User: The target is a DUF1508 domain-containing protein from Xanthomonas vesicatoria.
Target sequence: MSSPLPTAASVLGLCDDFHVETLEMQVSDSSMWTSTVYIFHVRRSGPLLTIENAGRAEYRDDARRQAVAAGLAAIADIDPADY
Starting antibody Fv, with heavy (HC) and light (LC) chains each numbered sequentially: VH: QVQLVQSGAEVKKPGASVKVSCKASGYTFTKGAIHWVRQAPGQRPEWMGWIEPKMGVTKYSQKFQDRVNLTRDTSASTVFMELINLRFEDTAIYYCIRSTSGGPWGQGTLVTVSS VL: EIVLTQSPLSLPVTLGQPASISCRSSQDVQDSNGNNYLNWFQQRPGQSPRRLIYKISNRDSGVPDRFSGSGSGTDFTLRISRVEAEDIGVYYCMQYRGLTMTFGQGTRLEIK

The two are predicted to dock like this:
Amino acid sequence: MSSPLPTAASVLGLCDDFHVETLEMQVSDSSMWTSTVYIFHVRRSGPLLTIENAGRAEYRDDARRQAVAAGLAAIADIDPADY
Amino acid sequence: QVQLVQSGAEVKKPGASVKVSCKASGYTFTKGAIHWVRQAPGQRPEWMGWIEPKMGVTKYSQKFQDRVNLTRDTSASTVFMELINLRFEDTAIYYCIRSTSGGPWGQGTLVTVSS
Amino acid sequence: EIVLTQSPLSLPVTLGQPASISCRSSQDVQDSNGNNYLNWFQQRPGQSPRRLIYKISNRDSGVPDRFSGSGSGTDFTLRISRVEAEDIGVYYCMQYRGLTMTFGQGTRLEIK
Repeated sequence: MSSPLPTAASVLGLCDDFHVETLEMQVSDSSMWTSTVYIFHVRRSGPLLTIENAGRAEYRDDARRQAVAAGLAAIADIDPADY
Repeated sequence: QVQLVQSGAEVKKPGASVKVSCKASGYTFTKGAIHWVRQAPGQRPEWMGWIEPKMGVTKYSQKFQDRVNLTRDTSASTVFMELINLRFEDTAIYYCIRSTSGGPWGQGTLVTVSS
Repeated sequence: EIVLTQSPLSLPVTLGQPASISCRSSQDVQDSNGNNYLNWFQQRPGQSPRRLIYKISNRDSGVPDRFSGSGSGTDFTLRISRVEAEDIGVYYCMQYRGLTMTFGQGTRLEIK
């Protein structure tokens, strides 16, 4: 089951054999949300990269969108030898 | 082979704007972000931001967020960096870079701001 | 924000002698997956920066084996085992954790 805003990982979170997953958390001292993104490859069981605070926004879905984009941005940094 | 080719040198007056292009080849354009850095004479490189070309989402350094705009044209495999309200201290070589890890770089575009 | 501090900022060396350049980060460059986000670059006079070492210790393609990188935590070192005339230039450490780039001040390598 996808999140309340189903940013289809198959549409926005996939790039070749990679996909991303996010985790949103509310900031304790504000109305802001943060999002951590995890980047996966089909040949590996755990995440290849983790980017903490990859999204930060007033609305949960906006924080997620920023984090998804950061995950997709980071694919250029993944060494082929790691997957 | 991944290649980033930038537009040519520019001479601008203070208060003007500049738009530098960076055409990518040798990989799937929507796979990963393009970063922009600049290097003023005698200074360390300074990160300006990135654009993720699939979603069109950008992230800017706090220093530049009010003056820089990154865009892309996916059909042309090209990203653009626009810097507005130019000042003398914006004189620098501007580079696009395919990955955050720092390679490959475009050939650089000299932007000179002089009256 | 992660700050990188290089030392020395100027490094005169005799040809054929070793050289070492230090880089200290204000924060750990390793993520929870064990990825190390610290690279070294060489900028020869009049040229764009060239990546030499990635992920602390891995030589990039075409980089001579006299270049090596080491370190852990917040302290990192670039070593040139035997300096040659073509090594003149400025050397930068760079960190890229979180998809932002931060460069050290640079170390200018000069031949005595």

Expert: The structures and binding effects here are all computed, not measured, and may be mistaken.

User: Does HC S99D with LC N35G sacrifice predicted binding strength?

Expert: Yes, predicted strength falls sharply. HC Ser99 rests against target Ala76, while LC Asn35 touches target Leu49 and hydrogen-bonds to the Leu48 backbone. The candidate has no reliable pose, but glycine cannot make that side-chain bond, and aspartate may repel target Asp77.

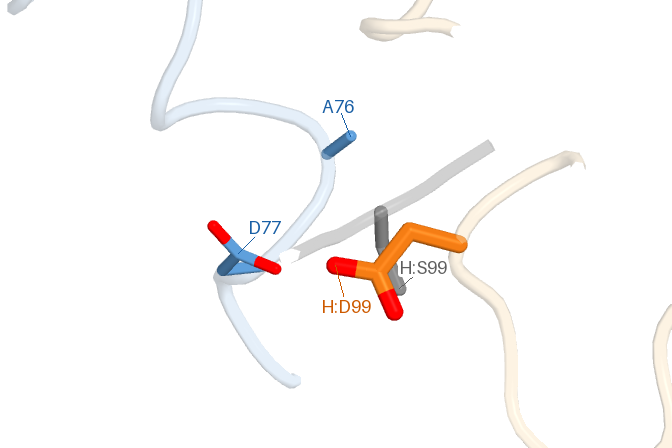
HC S99D on the parent's pose near target Ala76 and Asp77, with the old side chain gray, the new orange and target residues blue. These views use one predicted model apiece and draw its polar contacts as dashes; a bond that most other predictions lack is treated as absent in the text.

User: Tag HC E52R plus LC Y96H as better, worse or a tie.

Expert: Far worse, as modelled, with no dependable pose. HC Glu52 lies against target Ala69, Leu72 and Ala73, where arginine may be too long. LC Tyr96 only grazes target Asp77.

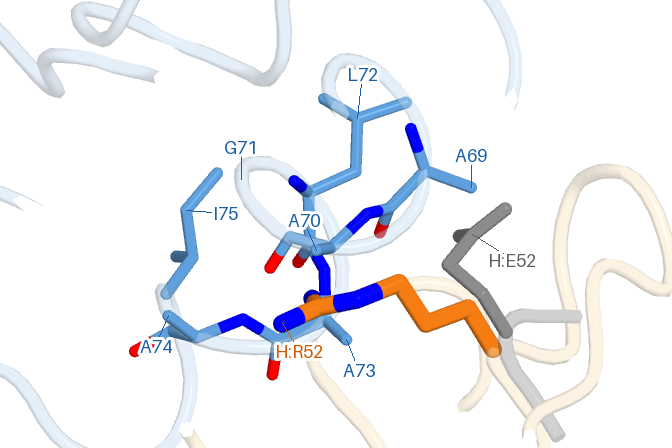
HC E52R on the parent's pose, beside target Ala69, Leu72 and Ala73.

User: Relative to the parent sequence, would HC E52P with LC S32G and Y37N be expected to raise or lower binding?

Expert: The prediction is that they lower it greatly. Proline could distort the loop at HC Glu52, and asparagine replaces the LC Tyr37 ring that meets target Leu49. LC Ser32 just brushes target Thr50. The pose is uncertain, and so is the cause.

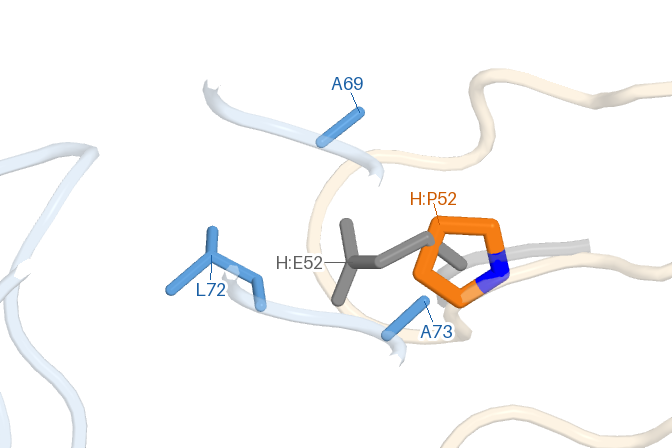
HC E52P on the parent's pose, near target Ala69, Leu72 and Ala73.

User: Any binding benefit from HC S99D and T100A with LC D31G?

Expert: None. It's a large predicted liability, without a credible pose. HC Thr100 hydrogen-bonds to target Asp77 through backbone and side chain. Alanine removes its hydroxyl, while HC Asp99 again adds negative charge nearby. LC Asp31 hardly reaches target Leu49 and Thr50.

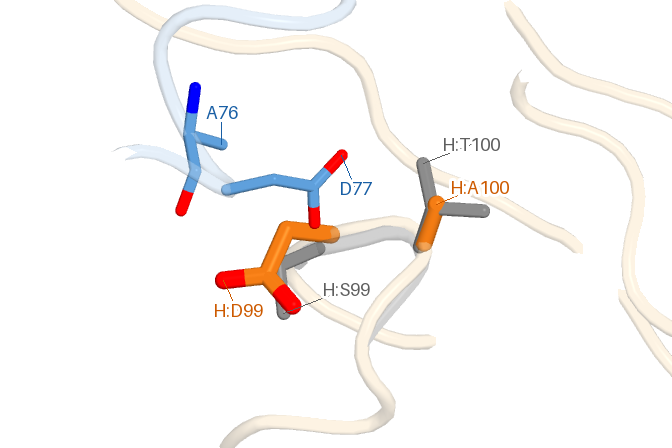
HC S99D and T100A on the parent's pose, by target Ala76 and Asp77.

User: What are HC T100P and S101R with LC L99P likely to do to binding?

Expert: They are expected to diminish it severely; no convincing pose emerges. The HC Thr100 and Ser101 backbones both bond to target Asp77, and proline has no amide hydrogen to donate. The other proline replaces LC Leu99, which covers target Ile51, Ala70 and Ala74.

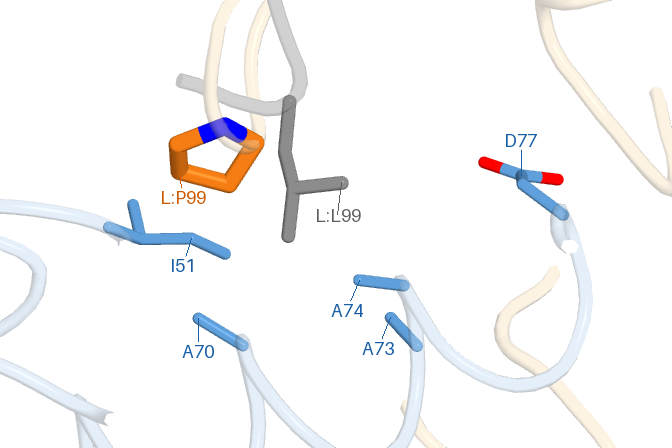
LC L99P with target Ile51, Ala70 and Ala74.

User: Should I prioritize LC N33V with LC Y54R when choosing binders to make?

Expert: Yes, predicted binding rises. In CDR-L1, Val33 trades asparagine's hydrogen bonds to target Thr50 for hydrophobic contact with Leu49. In the LC framework, Arg54 turns tyrosine's hydrogen bond to target Asp79 into a salt bridge. Either could explain the gain, and this candidate becomes the parent sequence.

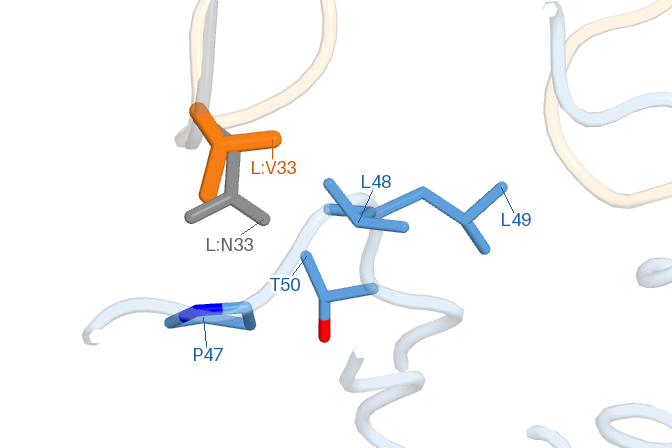
LC N33V beside target Pro47, Leu48, Leu49 and Thr50.

User: Does HC R98L with LC S32E cost any modelled binding strength?

Expert: No, predicted strength is about preserved. HC Leu98 loses arginine's contact with target Ala76, and LC Glu32 sits near the like-charged target Glu52. A new hydrogen bond from HC Ser99 to target Asp77 may compensate. The parent sequence stays.

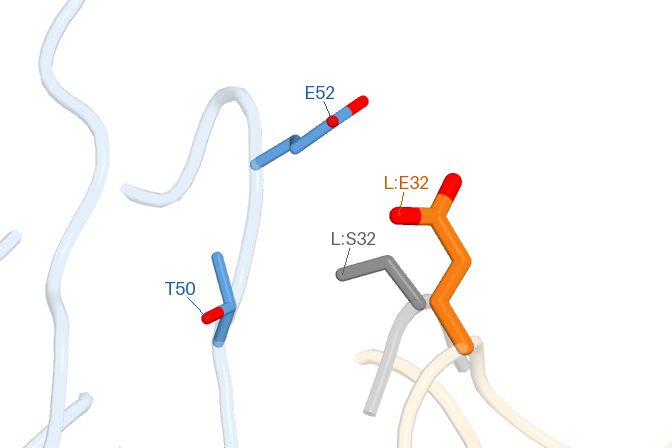
LC S32E near target Thr50 and Glu52.

User: Better, worse or tie for HC E52L with HC T100Y?

Expert: Much worse, by prediction. HC Leu52 keeps only target Ala73 of glutamate's three partners. HC Tyr100 leans on target Ala74 and Asp77 but forfeits threonine's hydrogen bonds, and HC Met55 slips off target Arg65 and Val68. Extra hydrophobic bulk seems a poor substitute for fit.

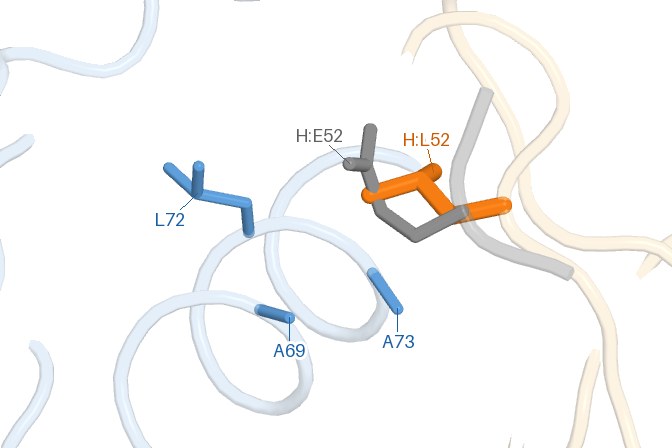
HC E52L against target Ala69, Leu72 and Ala73.

User: Would HC G32L and A33Y with LC K55N be expected to raise or lower binding?

Expert: Lower it steeply, as modelled, with no trustworthy pose. HC Gly32 and Ala33 sit by target Ala73, probably leaving little room on the helix for large side chains. LC Lys55 also gives up the charge behind its salt bridge to target Asp82.

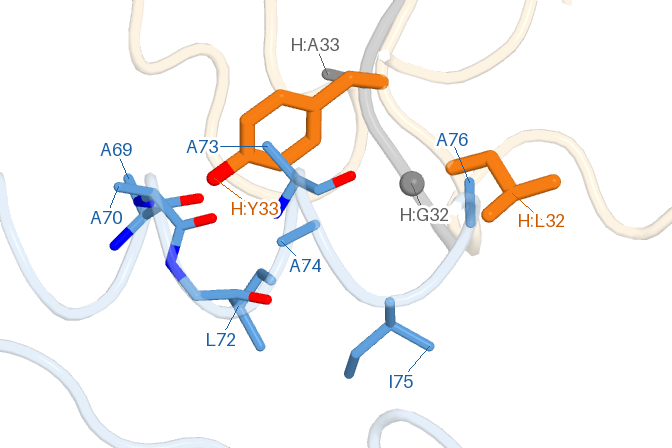
HC A33Y and G32L on the parent's pose, along target Ala69 to Ala76.

User: Is there any benefit from HC S101D with LC N35S?

Expert: None; the pair is a predicted liability. HC Ser101's hydrogen bonds to target Asp77 give way to two neighboring negative charges. The shorter LC Ser35 also loses asparagine's bond to the target Leu48 backbone.

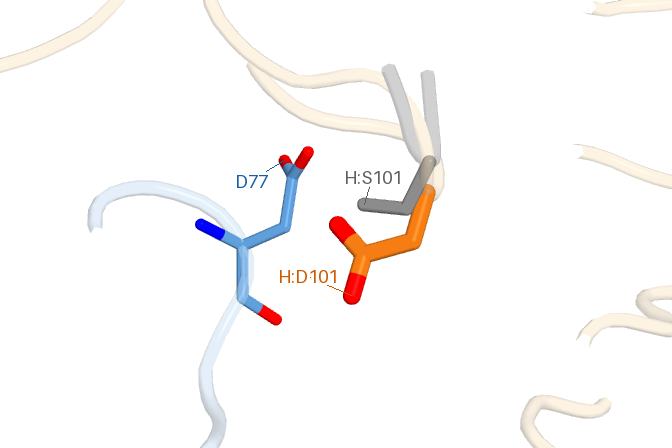
HC S101D beside target Asp77.

User: What's HC T100G with LC S32K likely to do?

Expert: It is predicted to enhance binding. LC Lys32 forms a salt bridge with target Glu52, which serine doesn't reach and the earlier glutamate would repel. HC Gly100 lacks the hydroxyl but keeps the backbone bond to target Asp77. The bridge is a plausible cause, though not isolated, and both edits join the parent sequence.

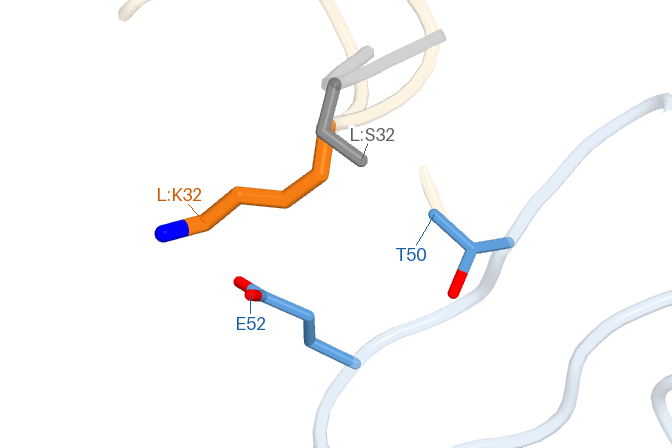
LC S32K near target Thr50 and Glu52.

User: Should I put HC K31L with LC L99H high on my list?

Expert: No, predicted binding drops heavily. HC Leu31 still touches target Cys15 but loses lysine's salt bridge to Asp16. LC His99 gains a hydrogen bond to target Asp77 while HC Ser101 loses one, so they may compete for that carboxylate.

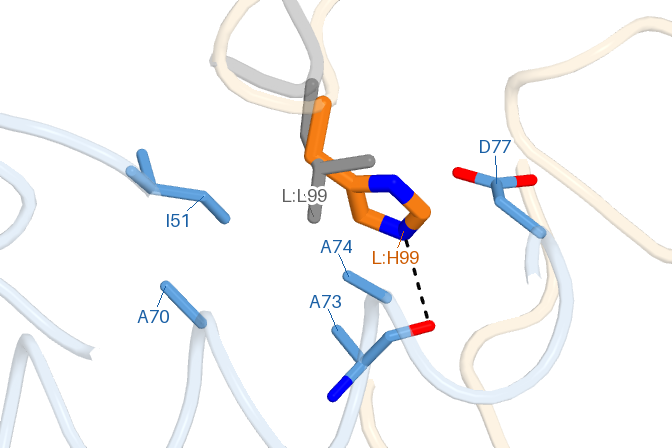
LC L99H among target Ile51, Ala74 and Asp77.

User: Is HC G32A with LC L99N and M101L expected to sacrifice binding strength?

Expert: No, modelled strength improves. LC Asn99 exchanges leucine's contacts with target Ile51, Ala73 and Ala74 for a hydrogen bond to the Ala70 backbone. HC Ala32 only skims target Ala76, and LC position 101 has no stable target contact before or after. Elsewhere, LC Lys55 gains bonds to target Asp79 and the Asp77 backbone. No single edit can take the credit, and all three enter the parent sequence.

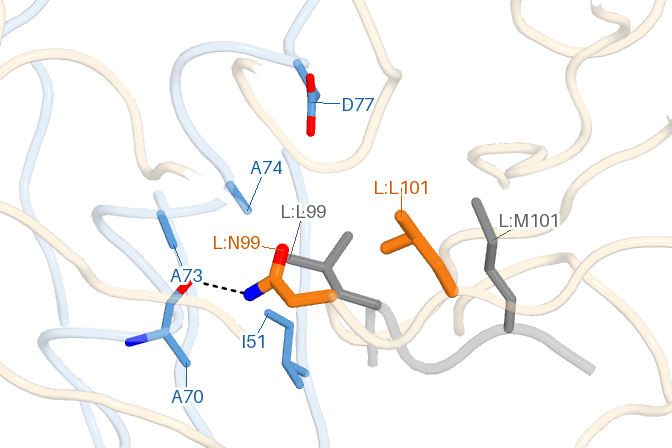
LC L99N and M101L with target Ile51, Ala70 and Ala74.

User: How would you tag HC K54L with LC Y96R: better, worse or tie?

Expert: Far worse, as computed, and the pose is unreliable. HC Lys54 has no lasting target contact in the parent sequence, while LC Tyr96 now lies against target Asp77. Arginine might seem to suit that acid, but the ring's shape may matter more.

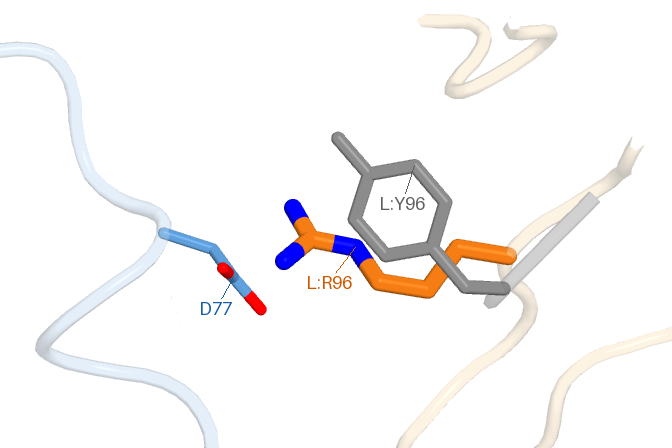
LC Y96R on the parent's pose, near target Asp77.

User: Against the parent sequence, is HC S99R with LC N35V and G98K predicted to raise or lower binding?

Expert: It is expected to lower it substantially, and the binder docks differently. HC Arg99 trades serine's hydrogen bond to target Asp77 for one to the Ile78 backbone. LC Val35 loses the target Leu48 bond and meets Tyr83, while LC Lys98 reaches target Leu49, where glycine only grazes Ile51. The new contacts apparently don't repay the lost ones.

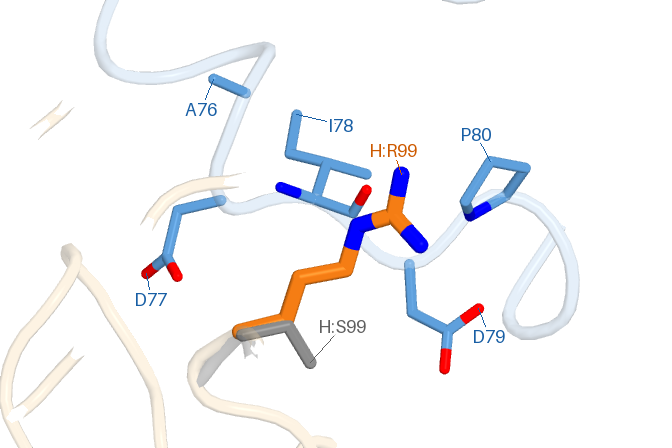
HC S99R near target Asp77, Ile78 and Asp79, with the parent laid onto the candidate's pose.

User: Any binding benefit from HC K31L with HC A33I?

Expert: None. The predicted loss is large, with no settled pose. HC Lys31 makes only faint contact with target Ala76 by now, so the likelier problem is branched isoleucine crowding the spot where HC Ala33 meets target Ala73.

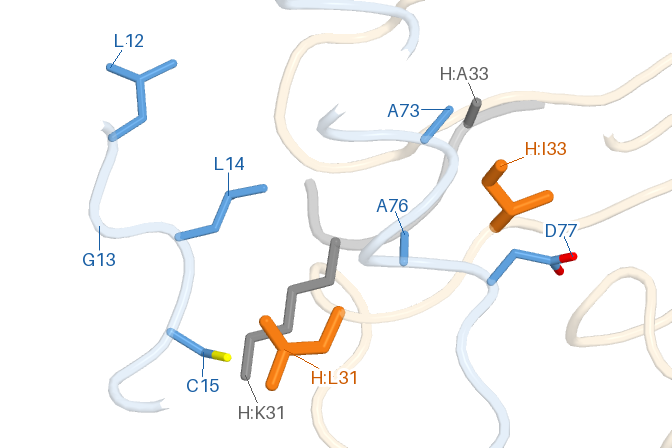
HC K31L and A33I on the parent's pose, near target Cys15, Ala73 and Ala76.

User: What are HC V57I and LC Y96S likely to do to binding?

Expert: Diminish it greatly, by prediction. HC Ile57 keeps valine's contacts with target Arg65 and Ala69, but LC Ser96 loses tyrosine's contact with target Asp77. HC Met55 also loses target Leu72 and its bond to Arg65. The missing ring is a suspect, though isoleucine could be disturbing its neighbor.

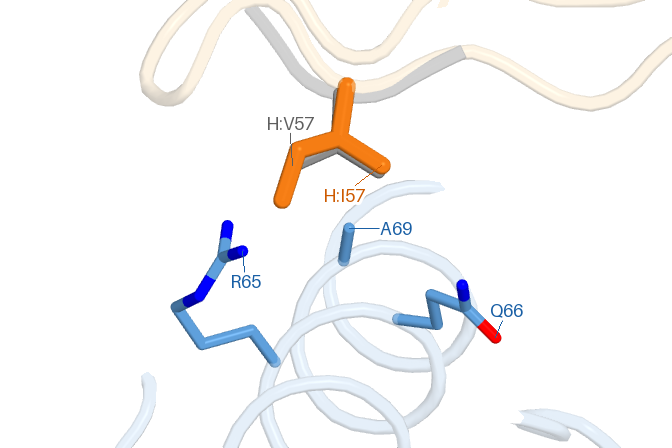
HC V57I beside target Arg65, Gln66 and Ala69.

User: Which design is best overall, and what does this target want?

Expert: The best carries HC G32A and T100G with LC S32K, N33V, Y54R, L99N and M101L. It is predicted to bind far better than the start, with a confidently modelled interface.
Final sequence: VH: QVQLVQSGAEVKKPGASVKVSCKASGYTFTKAAIHWVRQAPGQRPEWMGWIEPKMGVTKYSQKFQDRVNLTRDTSASTVFMELINLRFEDTAIYYCIRSGSGGPWGQGTLVTVSS VL: EIVLTQSPLSLPVTLGQPASISCRSSQDVQDKVGNNYLNWFQQRPGQSPRRLIRKISNRDSGVPDRFSGSGSGTDFTLRISRVEAEDIGVYYCMQYRGNTLTFGQGTRLEIK

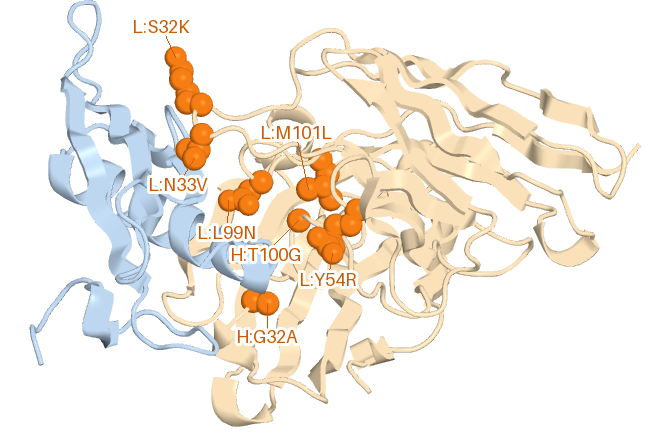
The final complex, with the target pale blue, the binder pale orange and changed side chains as orange spheres.

The predictions favor a close fit along the target helix from Arg65 to Ala73, supplied by a small HC Ala33 with HC Trp50, Glu52, Met55 and Val57. Target Asp77 is best served by small HC residues at 99 to 101 offering hydrogen bonds, with the LC Tyr96 ring alongside.

They also favor positive charges facing target acids: LC Lys32 at Glu52, and LC Arg54 and Lys55 at Asp79. Hydrophobic LC Val33 suits target Pro47 to Leu49, while LC Asn35 and Asn99 bond to the target backbone at Leu48 and Ala70.

They disfavor acids or bulk at HC 99 to 101, large residues at HC 33, prolines in contact loops, and replacing HC Glu52, LC Asn35 or LC Tyr96. Every candidate combines edits, so these preferences remain inferences.